# Fitting an antibody Fv to an acylphosphatase

The binder covers a mostly helical surface of an acylphosphatase from Methanosarcinales, where exposed hydrophobic side chains sit among charged and polar ones. Every structure and binding outcome here is computed, and none has been tested by experiment.

Target: MDGRYYNVTVTGDVQDIGFRNFIESTANLYHVRGYVFNDPDGSVRMLCGGSVESVNELFHAIQTRAPPGISIGQFVKDEIITDIDLNIPSEFLKLGTDEIADIGRKLEGC

Starting antibody Fv: VH: EVQLQQSGPELVQPGASVKISCKTSGYTSYTNLFHWVKQSHGKSLEWIGGILLSDGKTSYKQSFKDKATLTVDKSSSTAYMELNSLTSEDSAVYYCATILGLYWGQGTLVTVSA VL: DILLTQSPAILSVSPGERVSFSCRASQSVDIFLHWFQQRINGSPRLLIEYISKLASGIPSRFSGSGSGTDFTLTINSVESEDIADYYCQQFKNRLSTFGSGTKLEIK

Co-folded model of the target and the binder:
Amino acid sequence: MDGRYYNVTVTGDVQDIGFRNFIESTANLYHVRGYVFNDPDGSVRMLCGGSVESVNELFHAIQTRAPPGISIGQFVKDEIITDIDLNIPSEFLKLGTDEIADIGRKLEGC
Amino acid sequence: EVQLQQSGPELVQPGASVKISCKTSGYTSYTNLFHWVKQSHGKSLEWIGGILLSDGKTSYKQSFKDKATLTVDKSSSTAYMELNSLTSEDSAVYYCATILGLYWGQGTLVTVSA
Amino acid sequence: DILLTQSPAILSVSPGERVSFSCRASQSVDIFLHWFQQRINGSPRLLIEYISKLASGIPSRFSGSGSGTDFTLTINSVESEDIADYYCQQFKNRLSTFGSGTKLEIK
Repeated sequence: MDGRYYNVTVTGDVQDIGFRNFIESTANLYHVRGYVFNDPDGSVRMLCGGSVESVNELFHAIQTRAPPGISIGQFVKDEIITDIDLNIPSEFLKLGTDEIADIGRKLEGC
Repeated sequence: EVQLQQSGPELVQPGASVKISCKTSGYTSYTNLFHWVKQSHGKSLEWIGGILLSDGKTSYKQSFKDKATLTVDKSSSTAYMELNSLTSEDSAVYYCATILGLYWGQGTLVTVSA
Repeated sequence: DILLTQSPAILSVSPGERVSFSCRASQSVDIFLHWFQQRINGSPRLLIEYISKLASGIPSRFSGSGSGTDFTLTINSVESEDIADYYCQQFKNRLSTFGSGTKLEIK
């Protein structure tokens, strides 16, 4: 196993296109796989997969080097420990509404 | 406080190769992406390429793909750049840096002389 | 490759003056535009990231602005310690370009 999986929730004044663009680009800089999207509850959600080093660098960058205008309330990460293949994309992607729905259908099939 | 310590100056003959090291200290698990930058005397900064410490994956500026080879030694937290087939045009100061240039090494002077 | 063109090549000003450095990209770089200072015999030092975010420890007389392809670094009251070369950089998806640089001279 060459990677770890995390479910991350970021609260605050965070639903801004620049924030998700920053997360997408930074994750790809560190070769972290996964996706980021706006949750209807006002938070930003991520599913992240990668080496411990790369994922930790991503999380540190989000909390310390986010672009102007972002105000993080809480950064909550939960490690996902599973034998099941989560079918995470080979890159890190910013998701729209249709993409989120499609991922939900795939996870329900588990 | 991450510190990047580069290897010392190199004086080499044309046609030779040189390998420059960049060792991190003041450890955090957050210093995974290294960049290399060339600066010829009196000239601007030139990005060469980058490498991830965790998996050794590289990206290069096209003009450096046949000149530079980036490697890492994860166990010693050291990044390396090898420059091959040296000419006088390769004489420069070479820097290593962390992600987005937050931390920089002190530079390594490479001089290629006849 | 994205080209970053800085102008002018040299700025010569008196202490206390306001100065602006221009950086133009050959195509949009979104938010991924950063500024560096390099004093003589020194390593580059991060000043501004993501267009306008002042890096830790950088004096508030420095600021950044712009969008799309046109970006500006401003020093609102130049001090003698600001004698340096200034570079813009774009950095997205493991590929990066530096600008041509602008030298700041103080009379």

H: and L: mark the binder's heavy and light chains, and unprefixed residues belong to the target. Numbering is sequential along each chain. Each candidate is built on and compared with the baseline, the best design so far.

1. Is predicted binding lower or higher after H:S54H+L:F32G? H:Ser54 in CDR-H2 hydrogen-bonds to the target's Ser54, and L:Phe32 in CDR-L1 packs against Asn21, Phe22 and Ser25. Prediction: much lower. No reliable pose emerges. Glycine removes a broad packing surface and histidine may crowd a small polar site, but their effects cannot be separated.

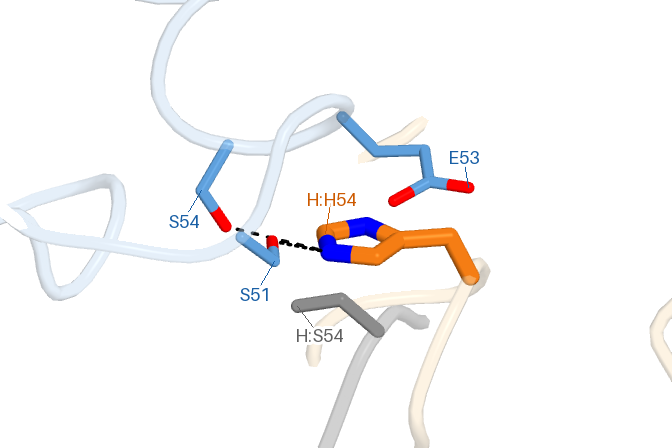
H:S54H near Ser51, Glu53 and Ser54, with the old side chain gray, the new one orange and target residues blue. The close-ups each come from a single predicted structure, whose polar contacts are dashed; a bond that most other predictions lack is treated as absent in the text.

2. Would H:T31N+L:K53D be a gain or a loss? H:Thr31 in CDR-H1 makes a backbone hydrogen bond to Glu57. L:Lys53 in CDR-L2 bonds to the backbone of Thr64 and Ala66 and lies against Arg65 and Pro68. Prediction: a loss, with an uncertain pose. Aspartate cannot donate hydrogen bonds to backbone carbonyls as lysine can, which may contribute.

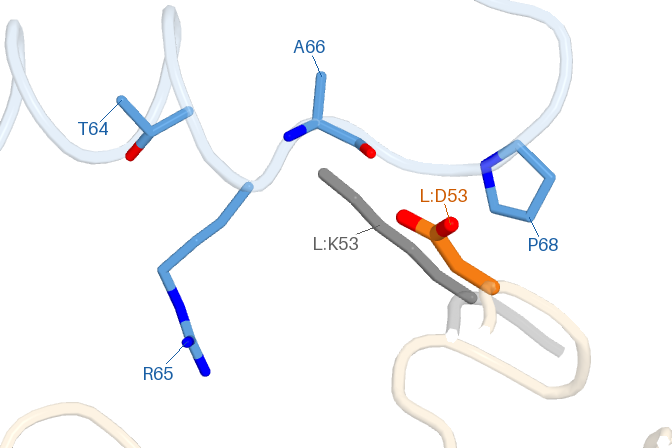
L:K53D beside Thr64, Arg65, Ala66 and Pro68.

3. What's the verdict on H:S29T+H:L33D+H:L52A? In CDR-H1, H:Ser29 grazes Glu57 and H:Leu33 rests on Leu29 and Tyr30. H:Leu52 in CDR-H2 contacts Tyr30 and His31. Prediction: unfavorable, with much weaker binding and no dependable pose. Trading two leucines for a charge and a methyl group plausibly strips this patch of its hydrophobic cover.

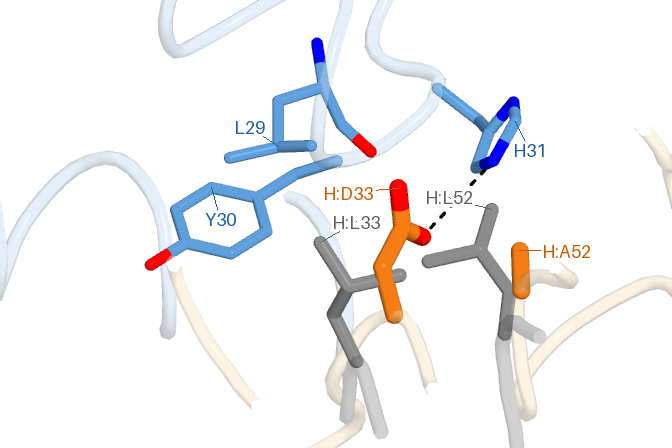
H:L52A and H:L33D with Leu29, Tyr30 and His31.

4. Is H:Y30F+H:L102F expected to make this a weaker binder? H:Tyr30 in CDR-H1 packs against Asn56 and His60, while H:Leu102 in CDR-H3 only brushes Arg65. Prediction: yes, weaker. The model cannot place the binder confidently. One edit removes a hydroxyl and the other adds bulk, and the old contacts do not explain the drop.

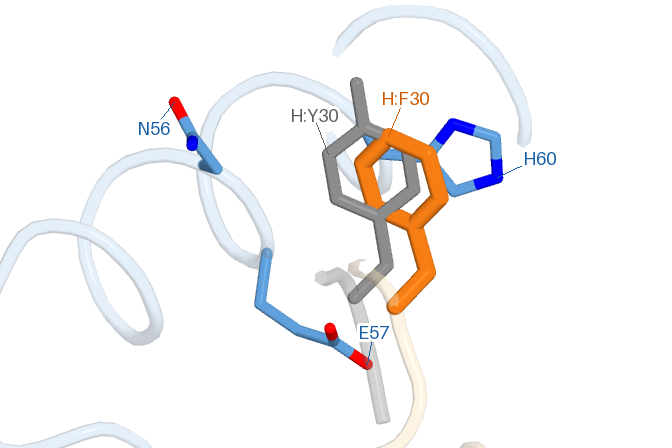
H:Y30F near Asn56, Glu57 and His60.

5. Is the H:K57T+L:Y50F+L:R94K variant predicted to bind worse? H:Lys57 in CDR-H2 touches His31, and L:Tyr50 in CDR-L2 sits on Phe22 and Pro67. L:Arg94 in CDR-L3 packs against Leu29 and His31, hydrogen-bonding to the latter. Prediction: yes, worse, and the pose is doubtful. Two edits alter partners of His31, so that contact may suffer, though no single edit can be blamed.

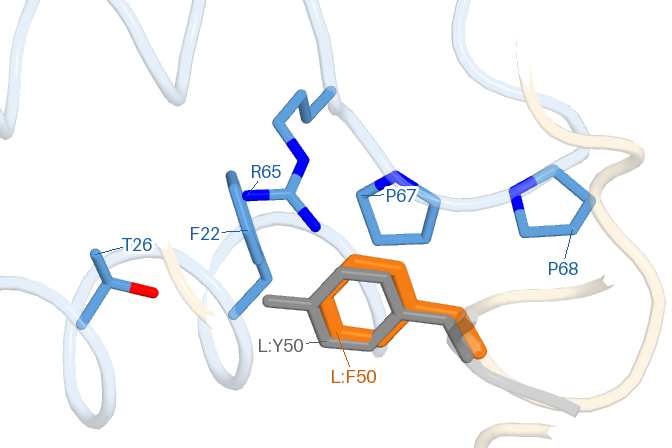
L:Y50F with Phe22, Thr26, Arg65, Pro67 and Pro68.

6. Is computed binding lower or higher after L:F32I+L:Y50L+L:N93D? The rings of L:Phe32 and L:Tyr50 both meet Phe22, while L:Asn93 in CDR-L3 has no consistent contact. Prediction: far lower, without a credible pose. Isoleucine and leucine remain hydrophobic, so this patch may need flat aromatic faces, although the added charge could also matter.

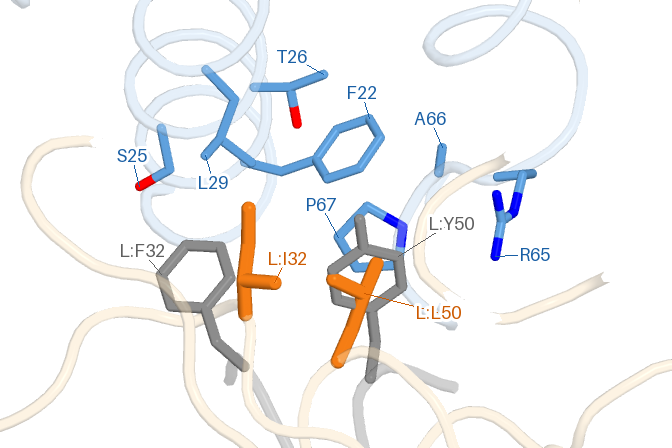
L:Y50L and L:F32I around Phe22, Ser25, Leu29 and Pro67.

7. Would H:S54D be a gain or a loss? The serine being replaced hydrogen-bonds to the target's Ser54. Prediction: a large loss, with no settled pose. This edit stands alone, so aspartate is disfavored on this baseline. Perhaps, as the loop sits here, it loses that bond and brings a charge near Glu53 without compensation.

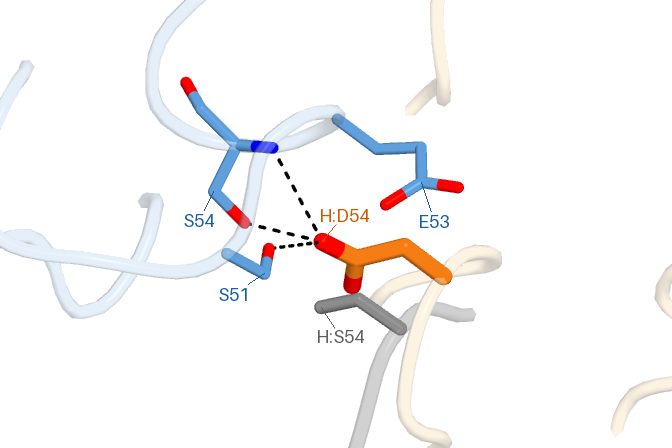
H:S54D beside Ser51, Glu53 and Ser54.

8. What's the verdict on H:S29L+L:F91L? H:Ser29 makes only glancing contact with Glu57, and L:Phe91 in CDR-L3 packs against Leu29. Prediction: favorable, with stronger binding. H:Leu29 now reaches Glu57 and His60, L:Leu91 keeps the Leu29 contact, and H:Asn32 stops packing on Glu57. The longer side chain at H:29 probably helps by covering more of the helix, though it is not tested alone. Both edits enter the baseline.

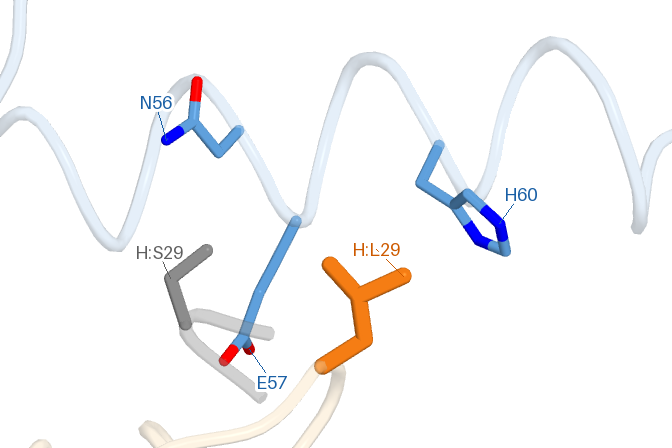
H:S29L with Asn56, Glu57 and His60, the old binder overlaid on the new pose.

9. Is H:Y30R+H:N32G expected to make this a weaker binder? On this baseline H:Tyr30 packs against His60, Ala61 and Arg65 and hydrogen-bonds to Glu57, His60, Ala61 and Thr64. Nearby, H:Asn32 touches Glu53 and bonds to Ser54 and, through backbone, Glu57. Prediction: yes, much weaker. No trustworthy pose remains, possibly because CDR-H1 loses both a well-seated ring and a polar anchor.

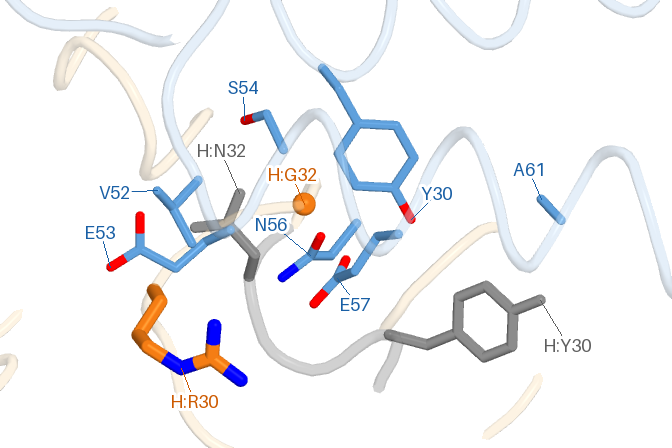
H:Y30R+H:N32G overlaid on the baseline pose, near Tyr30, Glu53, Ser54, Glu57 and Ala61.

10. Is the variant with H:Y30F alone predicted to bind worse? The tyrosine lies on His60, Ala61 and Arg65, with hydrogen bonds that include His60 and Thr64. Prediction: no, better. Phenylalanine keeps the packing, adds packing on Glu57 and retains only the backbone bond to that residue. Elsewhere, L:Ile31 gains Gly18, L:Lys53 leaves Arg65 and L:Arg94 loses its bond to His31. The ring seems to matter more than the hydroxyl, so candidate 4 may have suffered from H:L102F or its different baseline. The edit is kept.

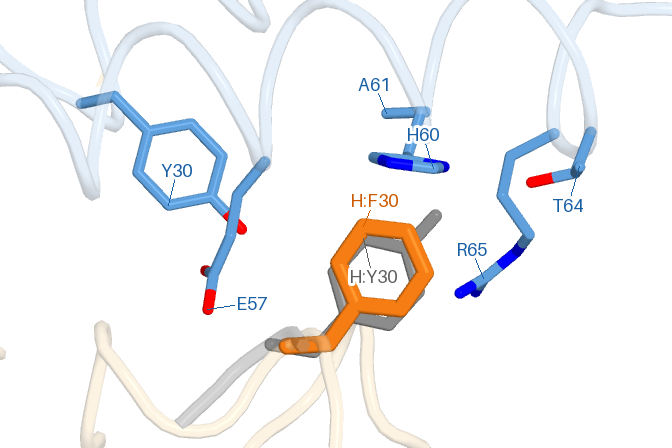
H:Y30F among Glu57, His60, Ala61, Thr64 and Arg65.

11. Is modelled binding lower or higher after L:F32H+L:S52A? L:Phe32 covers Asn21, Phe22 and Ser25, while L:Ser52 in CDR-L2 skims Pro68. Prediction: much lower, with an unresolved pose. Histidine is aromatic but smaller and more polar. All three replacements of L:Phe32 accompany large losses, suggesting a need for a large nonpolar ring, though each comes with other edits.

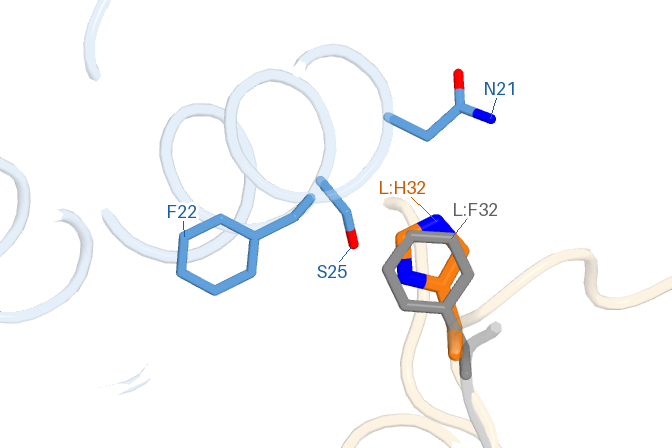
L:F32H facing Asn21, Phe22 and Ser25.

12. Would H:S54D+H:I99G+L:A55L be a gain or a loss? H:Ser54 now packs against Glu53, H:Ile99 in CDR-H3 hardly reaches Arg65, and L:Ala55 in CDR-L2 has no stable contact. Prediction: a large gain. H:Asp54 stays against Glu53 and hydrogen-bonds to Ser51, H:Gly99 makes a backbone bond to Arg65, and L:Leu55 grazes that arginine. H:Leu33 gains packing on Tyr30 and L:Glu49 on Arg65, while L:Asn93 bonds to Asn28. The H:Phe30 bond to Glu57 and the L:Arg94 contact with Leu29 disappear. Glycine may let CDR-H3 settle around Arg65, and a shifted fit could accommodate the aspartate that fares poorly in candidate 7. The credit is shared, and all three edits carry forward.

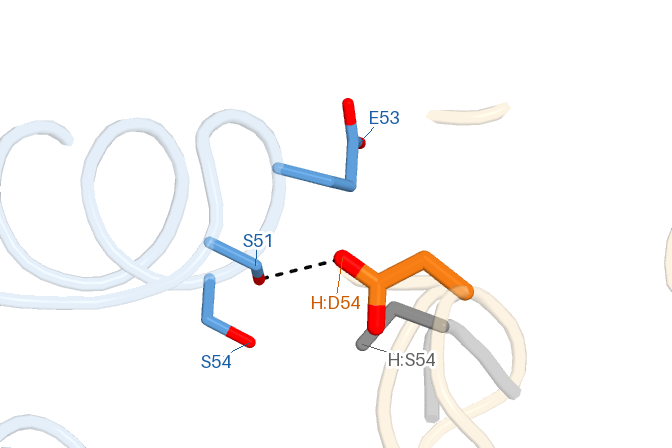
H:S54D with Ser51, Glu53 and Ser54.

13. What's the verdict on H:L33F? The leucine rests on Leu29 and Tyr30. Prediction: indifferent, with no real change. Phenylalanine keeps only Leu29, but H:Asn32 picks up Tyr30 and L:Arg94 regains Leu29. H:Asp55 bonds to His31 as H:Leu52 and L:Arg94 stop packing there. These exchanges appear to cancel, and the baseline keeps leucine.

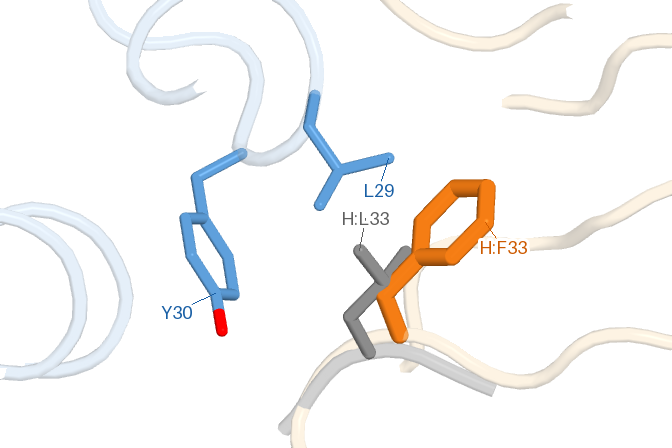
H:L33F next to Leu29 and Tyr30.

14. Is L:E49Y+L:K53Y+L:K92Q expected to make this a weaker binder? Framework residue L:Glu49 forms a salt bridge with Arg65. L:Lys53 bonds to the Thr64 and Ala66 backbone and touches Pro68, while L:Lys92 in CDR-L3 brushes Ser25. Prediction: yes, far weaker. The binder adopts a different pose, with L:Tyr49 on Ile84, L:Tyr53 on Arg105 and L:Gln92 bonded to Asp78. Losing both polar anchors on the Arg65 loop likely undermines the original placement.

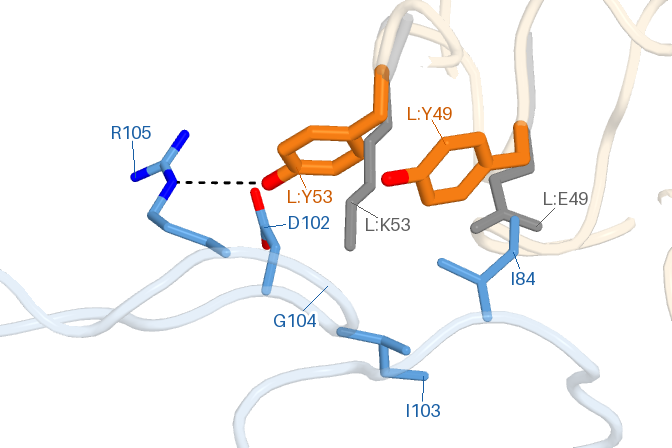
L:K53Y and L:E49Y near Ile84, Asp102 and Arg105, the old binder overlaid on the new pose.

15. Is the H:N32H+L:K53F+L:R94M variant predicted to bind worse? H:Asn32 bonds to Ser54 and Glu57, and L:Lys53 to the Thr64 and Ala66 backbone. L:Arg94 now bonds to the Asn28 backbone, packs against Asn28 and His31, and forms a salt bridge with Glu91. Prediction: yes, much worse, with no convincing pose. Phenylalanine and methionine cannot reproduce those polar links, and histidine may not fit in place of asparagine.

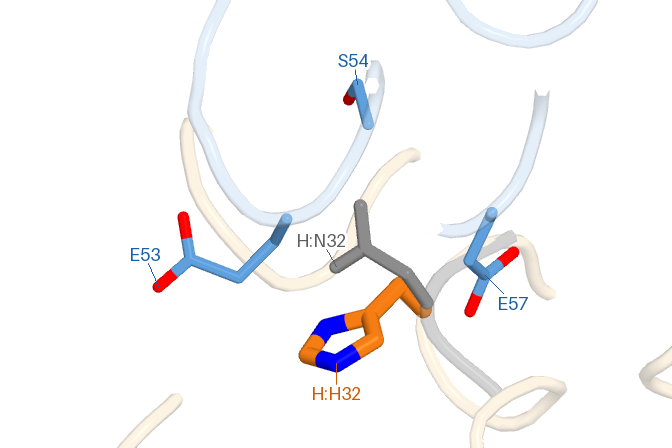
H:N32H beside Glu53, Ser54 and Glu57.

The best design is candidate 12, carrying H:S29L+H:Y30F+H:S54D+H:I99G+L:A55L+L:F91L. Its modelled interface is confident, and its predicted binding is far better than that of the starting Fv.

Final Fv: VH: EVQLQQSGPELVQPGASVKISCKTSGYTLFTNLFHWVKQSHGKSLEWIGGILLDDGKTSYKQSFKDKATLTVDKSSSTAYMELNSLTSEDSAVYYCATGLGLYWGQGTLVTVSA VL: DILLTQSPAILSVSPGERVSFSCRASQSVDIFLHWFQQRINGSPRLLIEYISKLLSGIPSRFSGSGSGTDFTLTINSVESEDIADYYCQQLKNRLSTFGSGTKLEIK

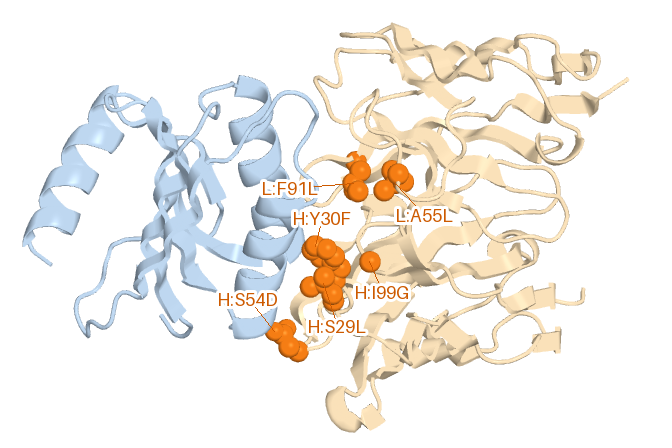
The final complex, with the target pale blue, the binder pale orange and side chains that differ from the start as orange spheres.

What does this target want? The predictions favor nonpolar packing framed by specific polar contacts. Phe22 and its neighbors suit aromatic rings at L:32 and L:50, while the helix around His60 suits leucine at H:29 and phenylalanine at H:30. The Leu29, Tyr30 and His31 patch takes hydrophobic side chains at H:33, H:52 and L:91, with leucine or phenylalanine serving equally at H:33.

The Arg65 loop is held by L:Glu49, L:Lys53 and the CDR-H3 backbone, with glycine at H:99 in the best design. H:Asn32 and L:Arg94 supply further polar anchors. The predictions argue against replacing these anchors, shrinking the rings over Phe22 or putting charge on the hydrophobic patch, though most of that evidence comes from combined edits. Aspartate at H:54 appears to depend on its surroundings and is best not transferred alone.